User: The target is a tetratricopeptide repeat protein from Bacteroidota, possibly just one domain of it.

Target sequence: MTGIKKSKNELLKDARLQELEGKTEDAIKSYNLVISKDPLQAGAYNRLMILYRKLKEYKKELAIIKQAIAAYEKDFKDDQQTWKKANSKSARLSLSLAKSMGLLNDKGLPVYEESQIISWRKRMETVQKKIKTPAKPQKKKPTKRLKKQN

Starting minibinder, 77 residues: SIIEEPIRIPEEKFSEEEREKLRKAWYEGYKATKNVQKALDALGGLVSEEKKNEINDKLITLHHAIMRKIVFDKGKQ

This is the structural model for those sequences.
């Protein structure tokens, strides 16, 4: 195995080794590189969520959850958009039926979600509660008069 | 391609359980198209990008056609 130019799978293996060695910040960097090369690599998203949870970086955990969900939604929409361009009238008929039967929602996304997406949505809800914890009230952010020019 | 009238939804209503099965089947059919796409990607340069796009278009078209047929056949019951 050469180390000059690493595949996405090799980078993932490196990140897992860095975790094992306790090099958490290096592992985070490596996992972020993995998802930059493969936005659908669920394993890397999952490890980032866990690492940010351990660091109590809840805003960063939330951001990664949102990024993962958005990447999968974009992938679905990109597939449909390409197909719609090639088959515009047939696609309209097929998608209209799918929406009327509740197979696709109003945004054109599948109503049925696989367990990974459901799990990420549940995790997002939990993280949002941690950010808004009532145990130590957060002061409201200072309100500054913003200079607005229309 | 030839435009047909919008598919007529059968008057017989599907139960919520049947709708959930249809939702799952639709999604699993879509996942099957993604798995073929992954196989084509693994072939790399052995398959041109134009050919991969052609195959993907046919797969998605077939998936929608199958789902329409299932809905239509059920509505005849």
């Amino acid at each position: 195995m050469t180390g000059i130019k690493k595949s996405k799978n090799e980078l993932l293996k490196d990140a897992r080794l860095q975790e094992l060695e306790g090099k958490t910040e290096d592992a985070i960097k490596s996992y972020n590189l993995v998802i930059s090369k493969d936005p659908l690599q669920a394993g890397a998203y999952n490890r980032l969520m866990i690492l940010y949870r351990k660091l109590k970086e809840y805003k960063k955990e939330l951001a990664i959850i949102k990024q993962a969900i958005a990447a999968y939604e974009k992938d679905f929409k990109d597939d449909q958009q390409t197909w719609k361009k090639a088959n515009s009238k047939s696609a309209r008929l097929s998608l209209s039926l799918a929406k009327s039967m509740g197979l696709l929602n109003d945004k054109g996304l599948p109503v049925y979600e696989e367990s990974q997406i459901i799990s990420w949505r549940k995790r997002m809800e939990t993280v949002q509660k941690k950010i808004k914890t009532p145990a130590k009230p957060q002061k409201k952010k200072p309100t500054k008069r913003l200079k607005k020019q229309n | 391609s030839i435009i047909e009238e919008p598919i007529r939804i059968p008057e017989e209503k599907f139960s919520e359980e049947e709708r959930e099965k249809l939702r799952k089947a639709w999604y699993e059919g879509y996942k099957a198209t993604k798995n073929v796409q992954k196989a084509l990607d693994a072939l790399g340069g052995l398959v041109s990008e134009e050919k991969k796009n052609e195959i993907n278009d046919k797969l998605i078209t077939l998936h929608h056609a199958i789902m329409r047929k299932i809905v239509f056949d059920k509505g005849k019951q």

What is the site like?

Model: It combines target helices, carrying F76, D79, W83, L97 and M101, with loop residues such as L103, Y112 and E114. All structures and binding changes here are computed predictions, not measurements.

User: In the first round, what happens when the binder carries D57→A?

Model: Predicted binding stays level, so the start remains the parent, the best design so far. D57 in binder helix 3 hydrogen-bonds to target N87, while alanine only grazes target W83, A86 and N87. That bond seems dispensable, and the salt bridge from binder K31 to target E114 also drops out.

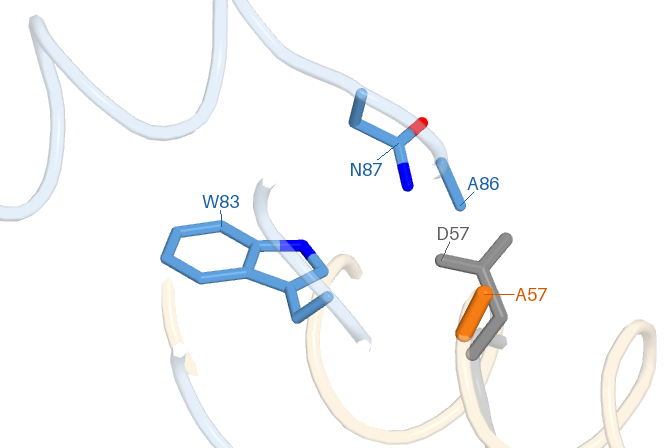
D57→A beside target W83, A86 and N87, with the old side chain gray, the new one orange and target residues blue. The close-ups each come from a single predicted structure, whose polar contacts are dashed; only those that persist from model to model count as bonds in the text.

User: Suppose I introduce Y27→E. What happens?

Model: Binding is predicted to decrease. Y27 in binder helix 2 lies against target P110, Y112 and E114 and hydrogen-bonds to E114. The variant cannot be placed reliably, but losing the ring and bringing a negative charge near E114 could both hurt.

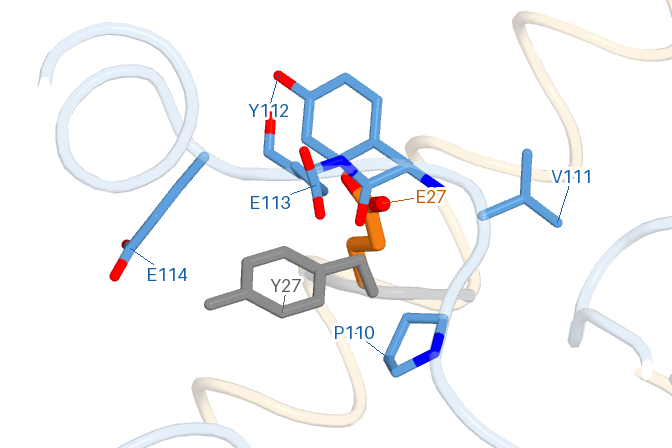
Y27→E overlaid on the parent's pose, with target P110, Y112 and E114.

User: Is the E4→D/Y30→S variant a stronger binder?

Model: No, it is predicted to be far weaker. Binder E4, in a loop, has no stable target contact, while Y30 in helix 2 touches target F76 and hydrogen-bonds to D79. Losing the tyrosine is the likelier cause, but the changes come together and the new pose is uncertain.

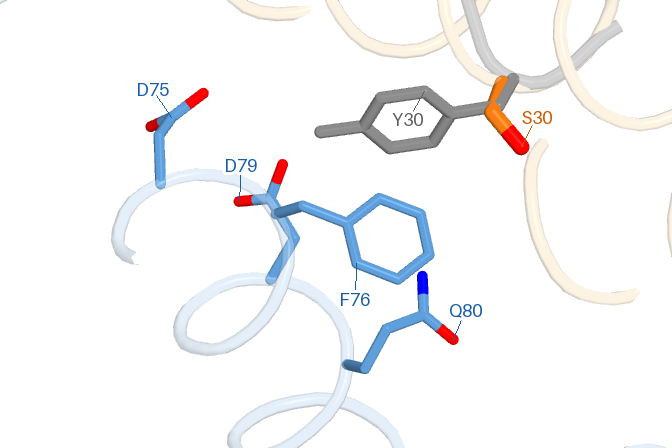
Y30→S overlaid on the parent's pose, with target D75, F76, D79 and Q80.

User: Is K24→R neutral for binding?

Model: Yes, it is modelled as neutral. Either long, positive side chain rests on target Y112 from helix 2. The binder shifts and trades some contacts elsewhere, with no net benefit.

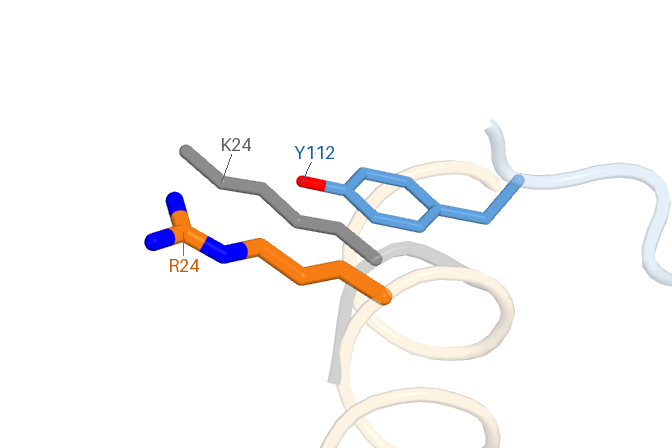
K24→R beside target Y112.

User: How does T33→I alter the interaction?

Model: The predicted interaction is greatly enhanced, and this becomes the parent. T33 in helix 2 has no lasting target contact, whereas isoleucine packs against target W83, plausibly because a larger nonpolar group covers the indole ring better. Among other adjustments, binder Y30 gains contact with W83, while binder T61 and H64 lose theirs.

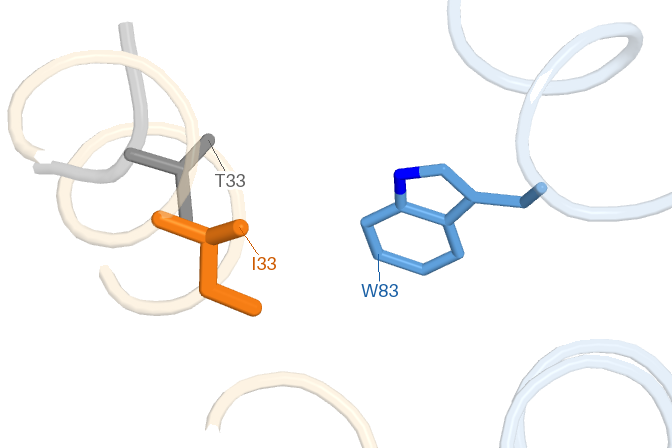
T33→I beside target W83.

User: What happens when this parent carries K31→Y?

Model: Predicted binding deteriorates sharply. K31 in helix 2 forms a salt bridge with target E114, which tyrosine cannot make, and no dependable pose emerges. Since that bridge vanishes harmlessly in the first round, the ring's bulk may also matter.

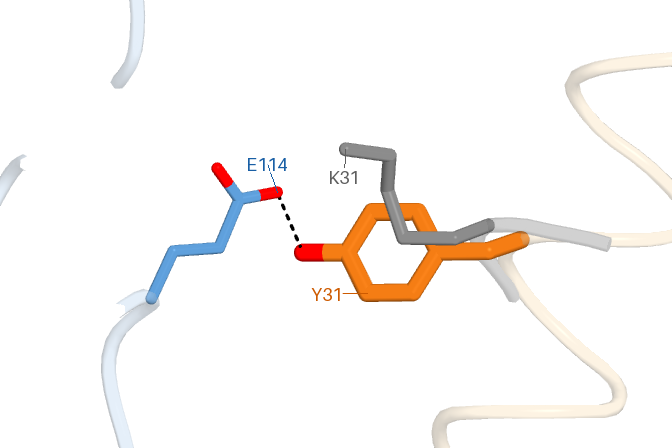
K31→Y beside target E114.

User: And if I introduce L22→F?

Model: Expected binding decreases greatly. L22 in helix 2 only brushes target M101 and L103. A larger ring might disturb local packing, but the variant's placement is uncertain and the contacts do not explain so large a loss.

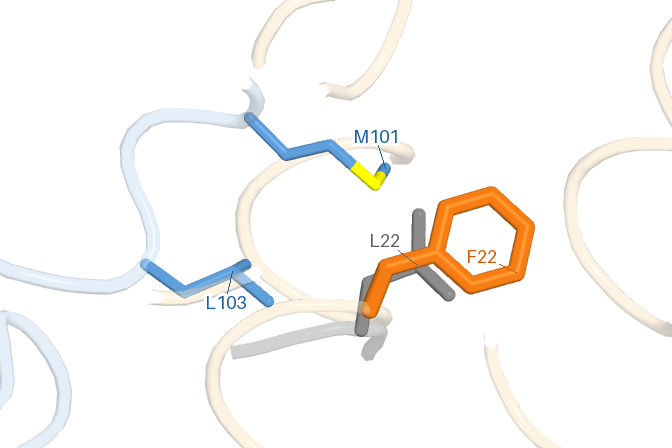
L22→F overlaid on the parent's pose, with target M101 and L103.

User: Does I60→F make a stronger binder?

Model: No, a far weaker one by prediction. I60 in helix 3 sits against target W83 and S90. Phenylalanine keeps only W83, and binder H64 loses target L93, suggesting that the rigid ring fits this space poorly.

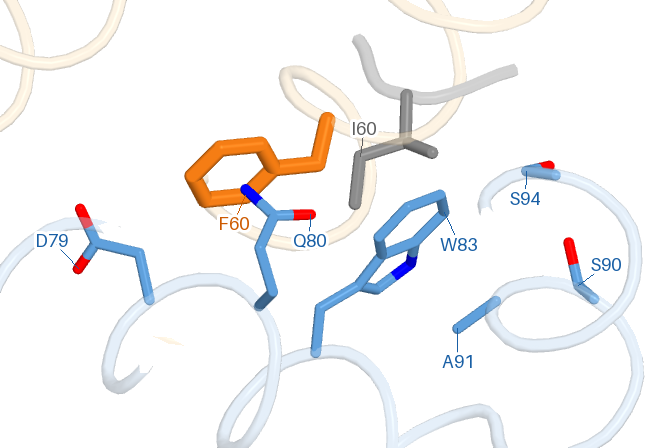
I60→F with nearby target residues, including W83, S90 and S94.

User: Is K31→R a neutral change?

Model: No, it is predicted to be detrimental. Arginine keeps the salt bridge to target E114, although binder I7 loses a backbone hydrogen bond to target S100. With tyrosine also unfavorable, lysine's slim shape may count as well as its charge.

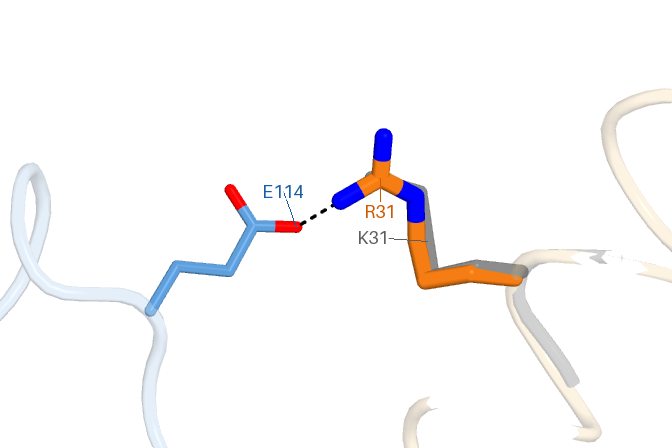
K31→R beside target E114.

User: Tell me how N56→I alters the interaction.

Model: The computed interaction is enhanced, so the change joins T33→I in the parent. N56 in helix 3 scarcely reaches target W83, while isoleucine packs against it, probably extending the ring's nonpolar cover. Binder Q37 gains a hydrogen bond to W83, though those to target S90 and S100 are lost.

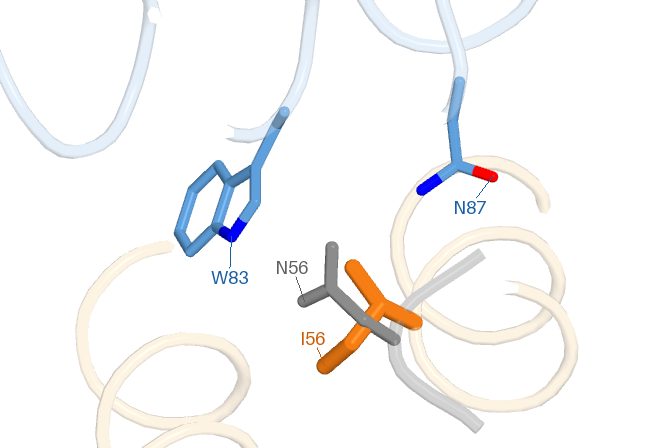
N56→I beside target W83 and N87.

User: What happens to binding with T61→H?

Model: It is expected to stay level. Both side chains merely skim target S90 from helix 3, so this position seems to contribute little.

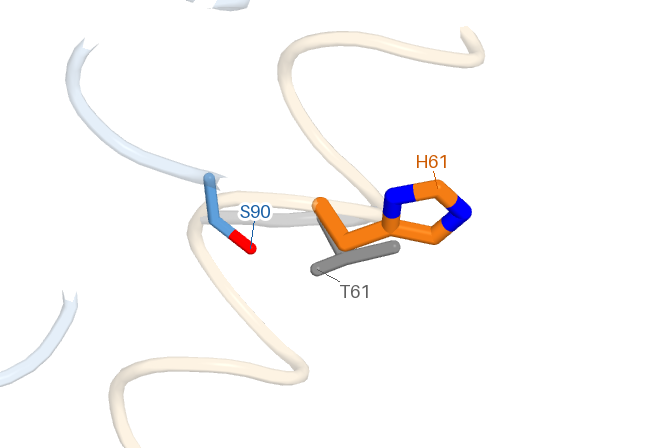
T61→H beside target S90.

User: Suppose I introduce P10→V/H64→I. What follows?

Model: Predicted binding increases, and both changes enter the parent. In helix 1, valine reaches target M101, where proline has no steady contact. In helix 3, isoleucine keeps histidine's contacts with target L93 and S94 but drops L97. Binder P6 also gains target M101, and binder L22 trades M101 for L103. Aliphatic side chains plausibly suit this largely hydrophobic stretch, but neither change can be credited alone.

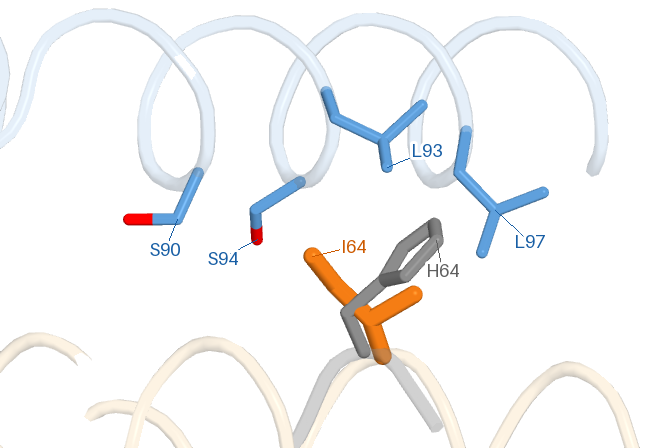
H64→I beside target S90, L93, S94 and L97.

User: Is the Y30→F variant stronger?

Model: No, it is modelled as weaker. Phenylalanine still meets target F76 and W83 but loses both the packing and the hydrogen bond with target D79. Only the hydroxyl is removed, which suggests that this polar contact matters.

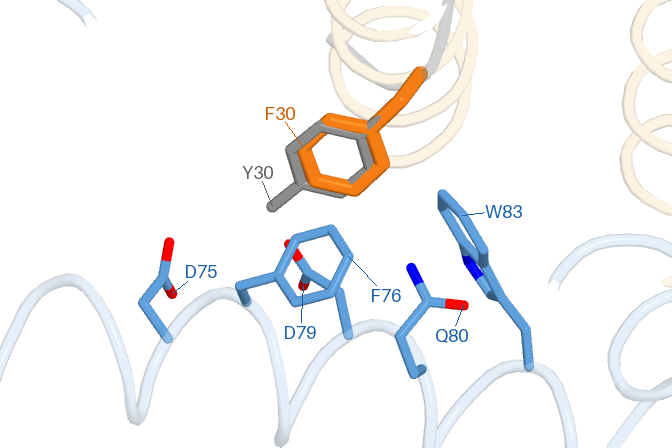
Y30→F with nearby target residues, including F76, D79 and W83.

User: Is N53→V neutral?

Model: Yes, predicted binding is about the same. This helix 3 position hydrogen-bonds to target N87 through backbone, and the bond survives the swap. Valine adds contact with target A86, to no evident advantage.

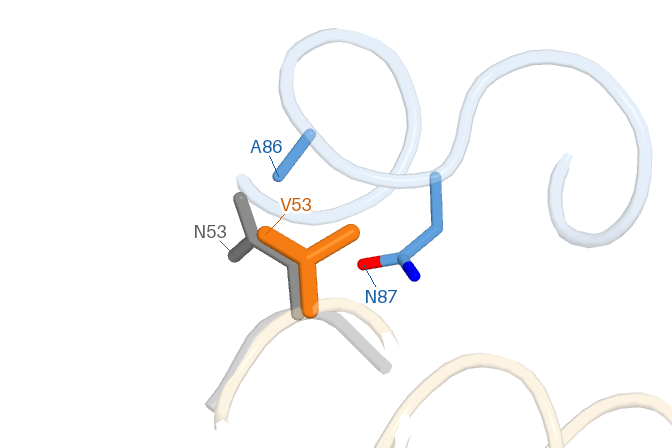
N53→V beside target A86 and N87.

User: How does R23→F affect the interaction?

Model: The modelled interaction is greatly diminished. R23 in helix 2 lies along target L103 and V111. Phenylalanine keeps L103 but exchanges V111 for P110 and Y112, which binder W26 and K24 respectively lose. The ring may displace its neighbors, and new contacts from binder E16 and R19 to target Y112 apparently fail to compensate.

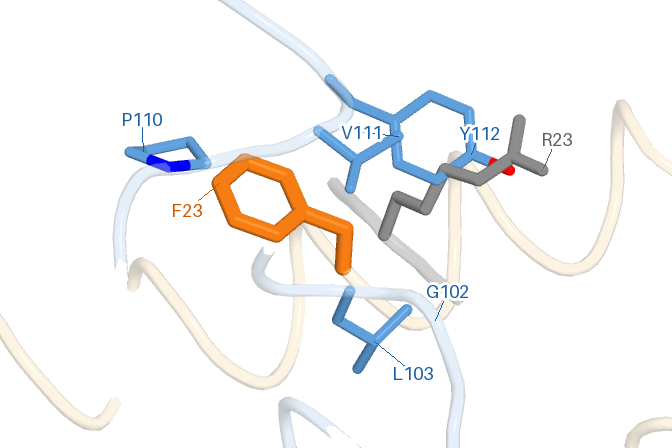
R23→F beside target G102, L103, P110, V111 and Y112.

User: What happens when the binder carries Q37→E?

Model: Computed binding stays level. Glutamate in helix 2 keeps the hydrogen bond to target W83 and adds packing there, but brings a negative charge near target D79. These effects may cancel.

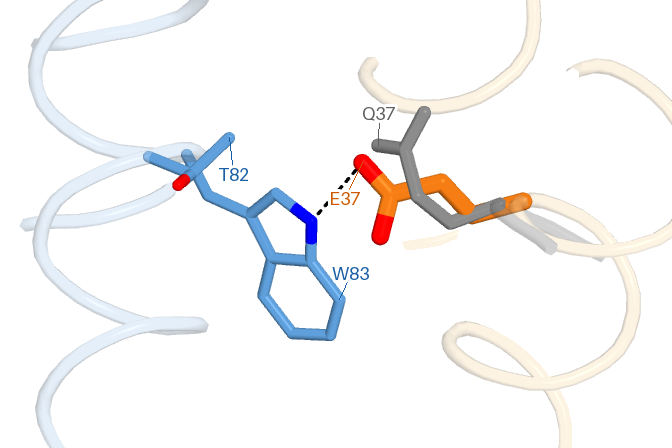
Q37→E beside target T82 and W83.

User: And if I introduce E20→V?

Model: Binding is predicted to stay put. E20 in helix 2 only grazes target Y112, and valine makes no consistent contact, so little seems at stake.

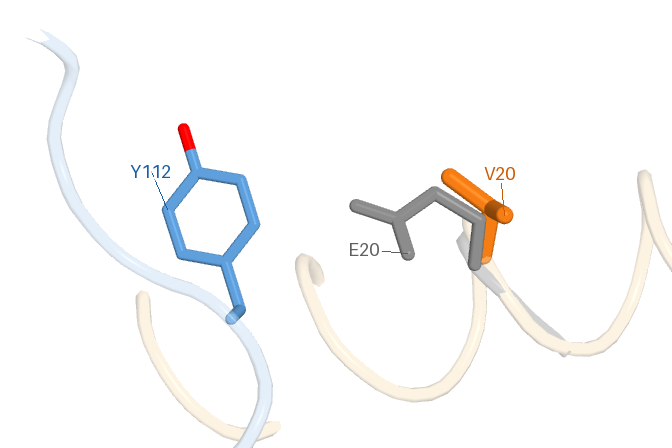
E20→V beside target Y112.

User: Which design is best overall?

Model: The one carrying P10→V/T33→I/N56→I/H64→I. It is predicted to bind far better than the start, with a confidently modelled interface.

Its sequence: SIIEEPIRIVEEKFSEEEREKLRKAWYEGYKAIKNVQKALDALGGLVSEEKKNEIIDKLITLHIAIMRKIVFDKGKQ

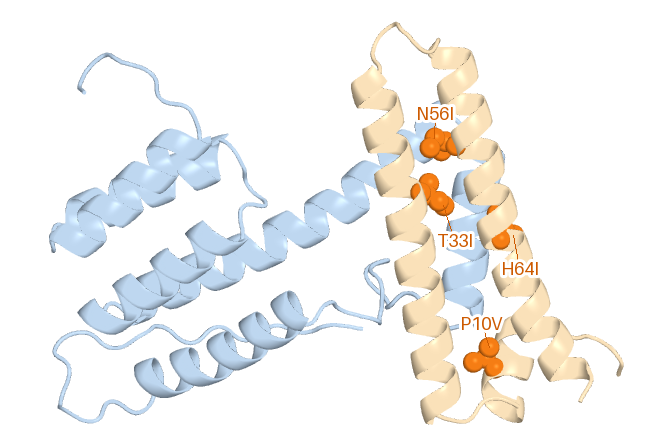
The final complex, with the target pale blue, the binder pale orange and side chains that differ from the start as orange spheres.

User: What does this target want from a binder?

Model: The predictions favor branched nonpolar side chains around target W83, with isoleucine at binder positions 33, 56 and 60. They also favor binder V10 and I64, assessed only as a pair, against the target helix bearing L93 and M101.

Binder helix 2 carries much of the rest. Its W26 spans target F76, L103 and L104, though that position is never varied. Tyrosines at 27 and 30 combine ring packing with hydrogen bonds to target E114 and D79. Lysine at 31 pairs with target E114, and the unvaried lysine at 34 with target D75 and D79.

The predictions argue against phenylalanine at binder positions 22, 23 and 60, tyrosine or arginine at 31, glutamate at 27, and removing the hydroxyl at 30. Added hydrophobic surface appears to help only where its shape fits.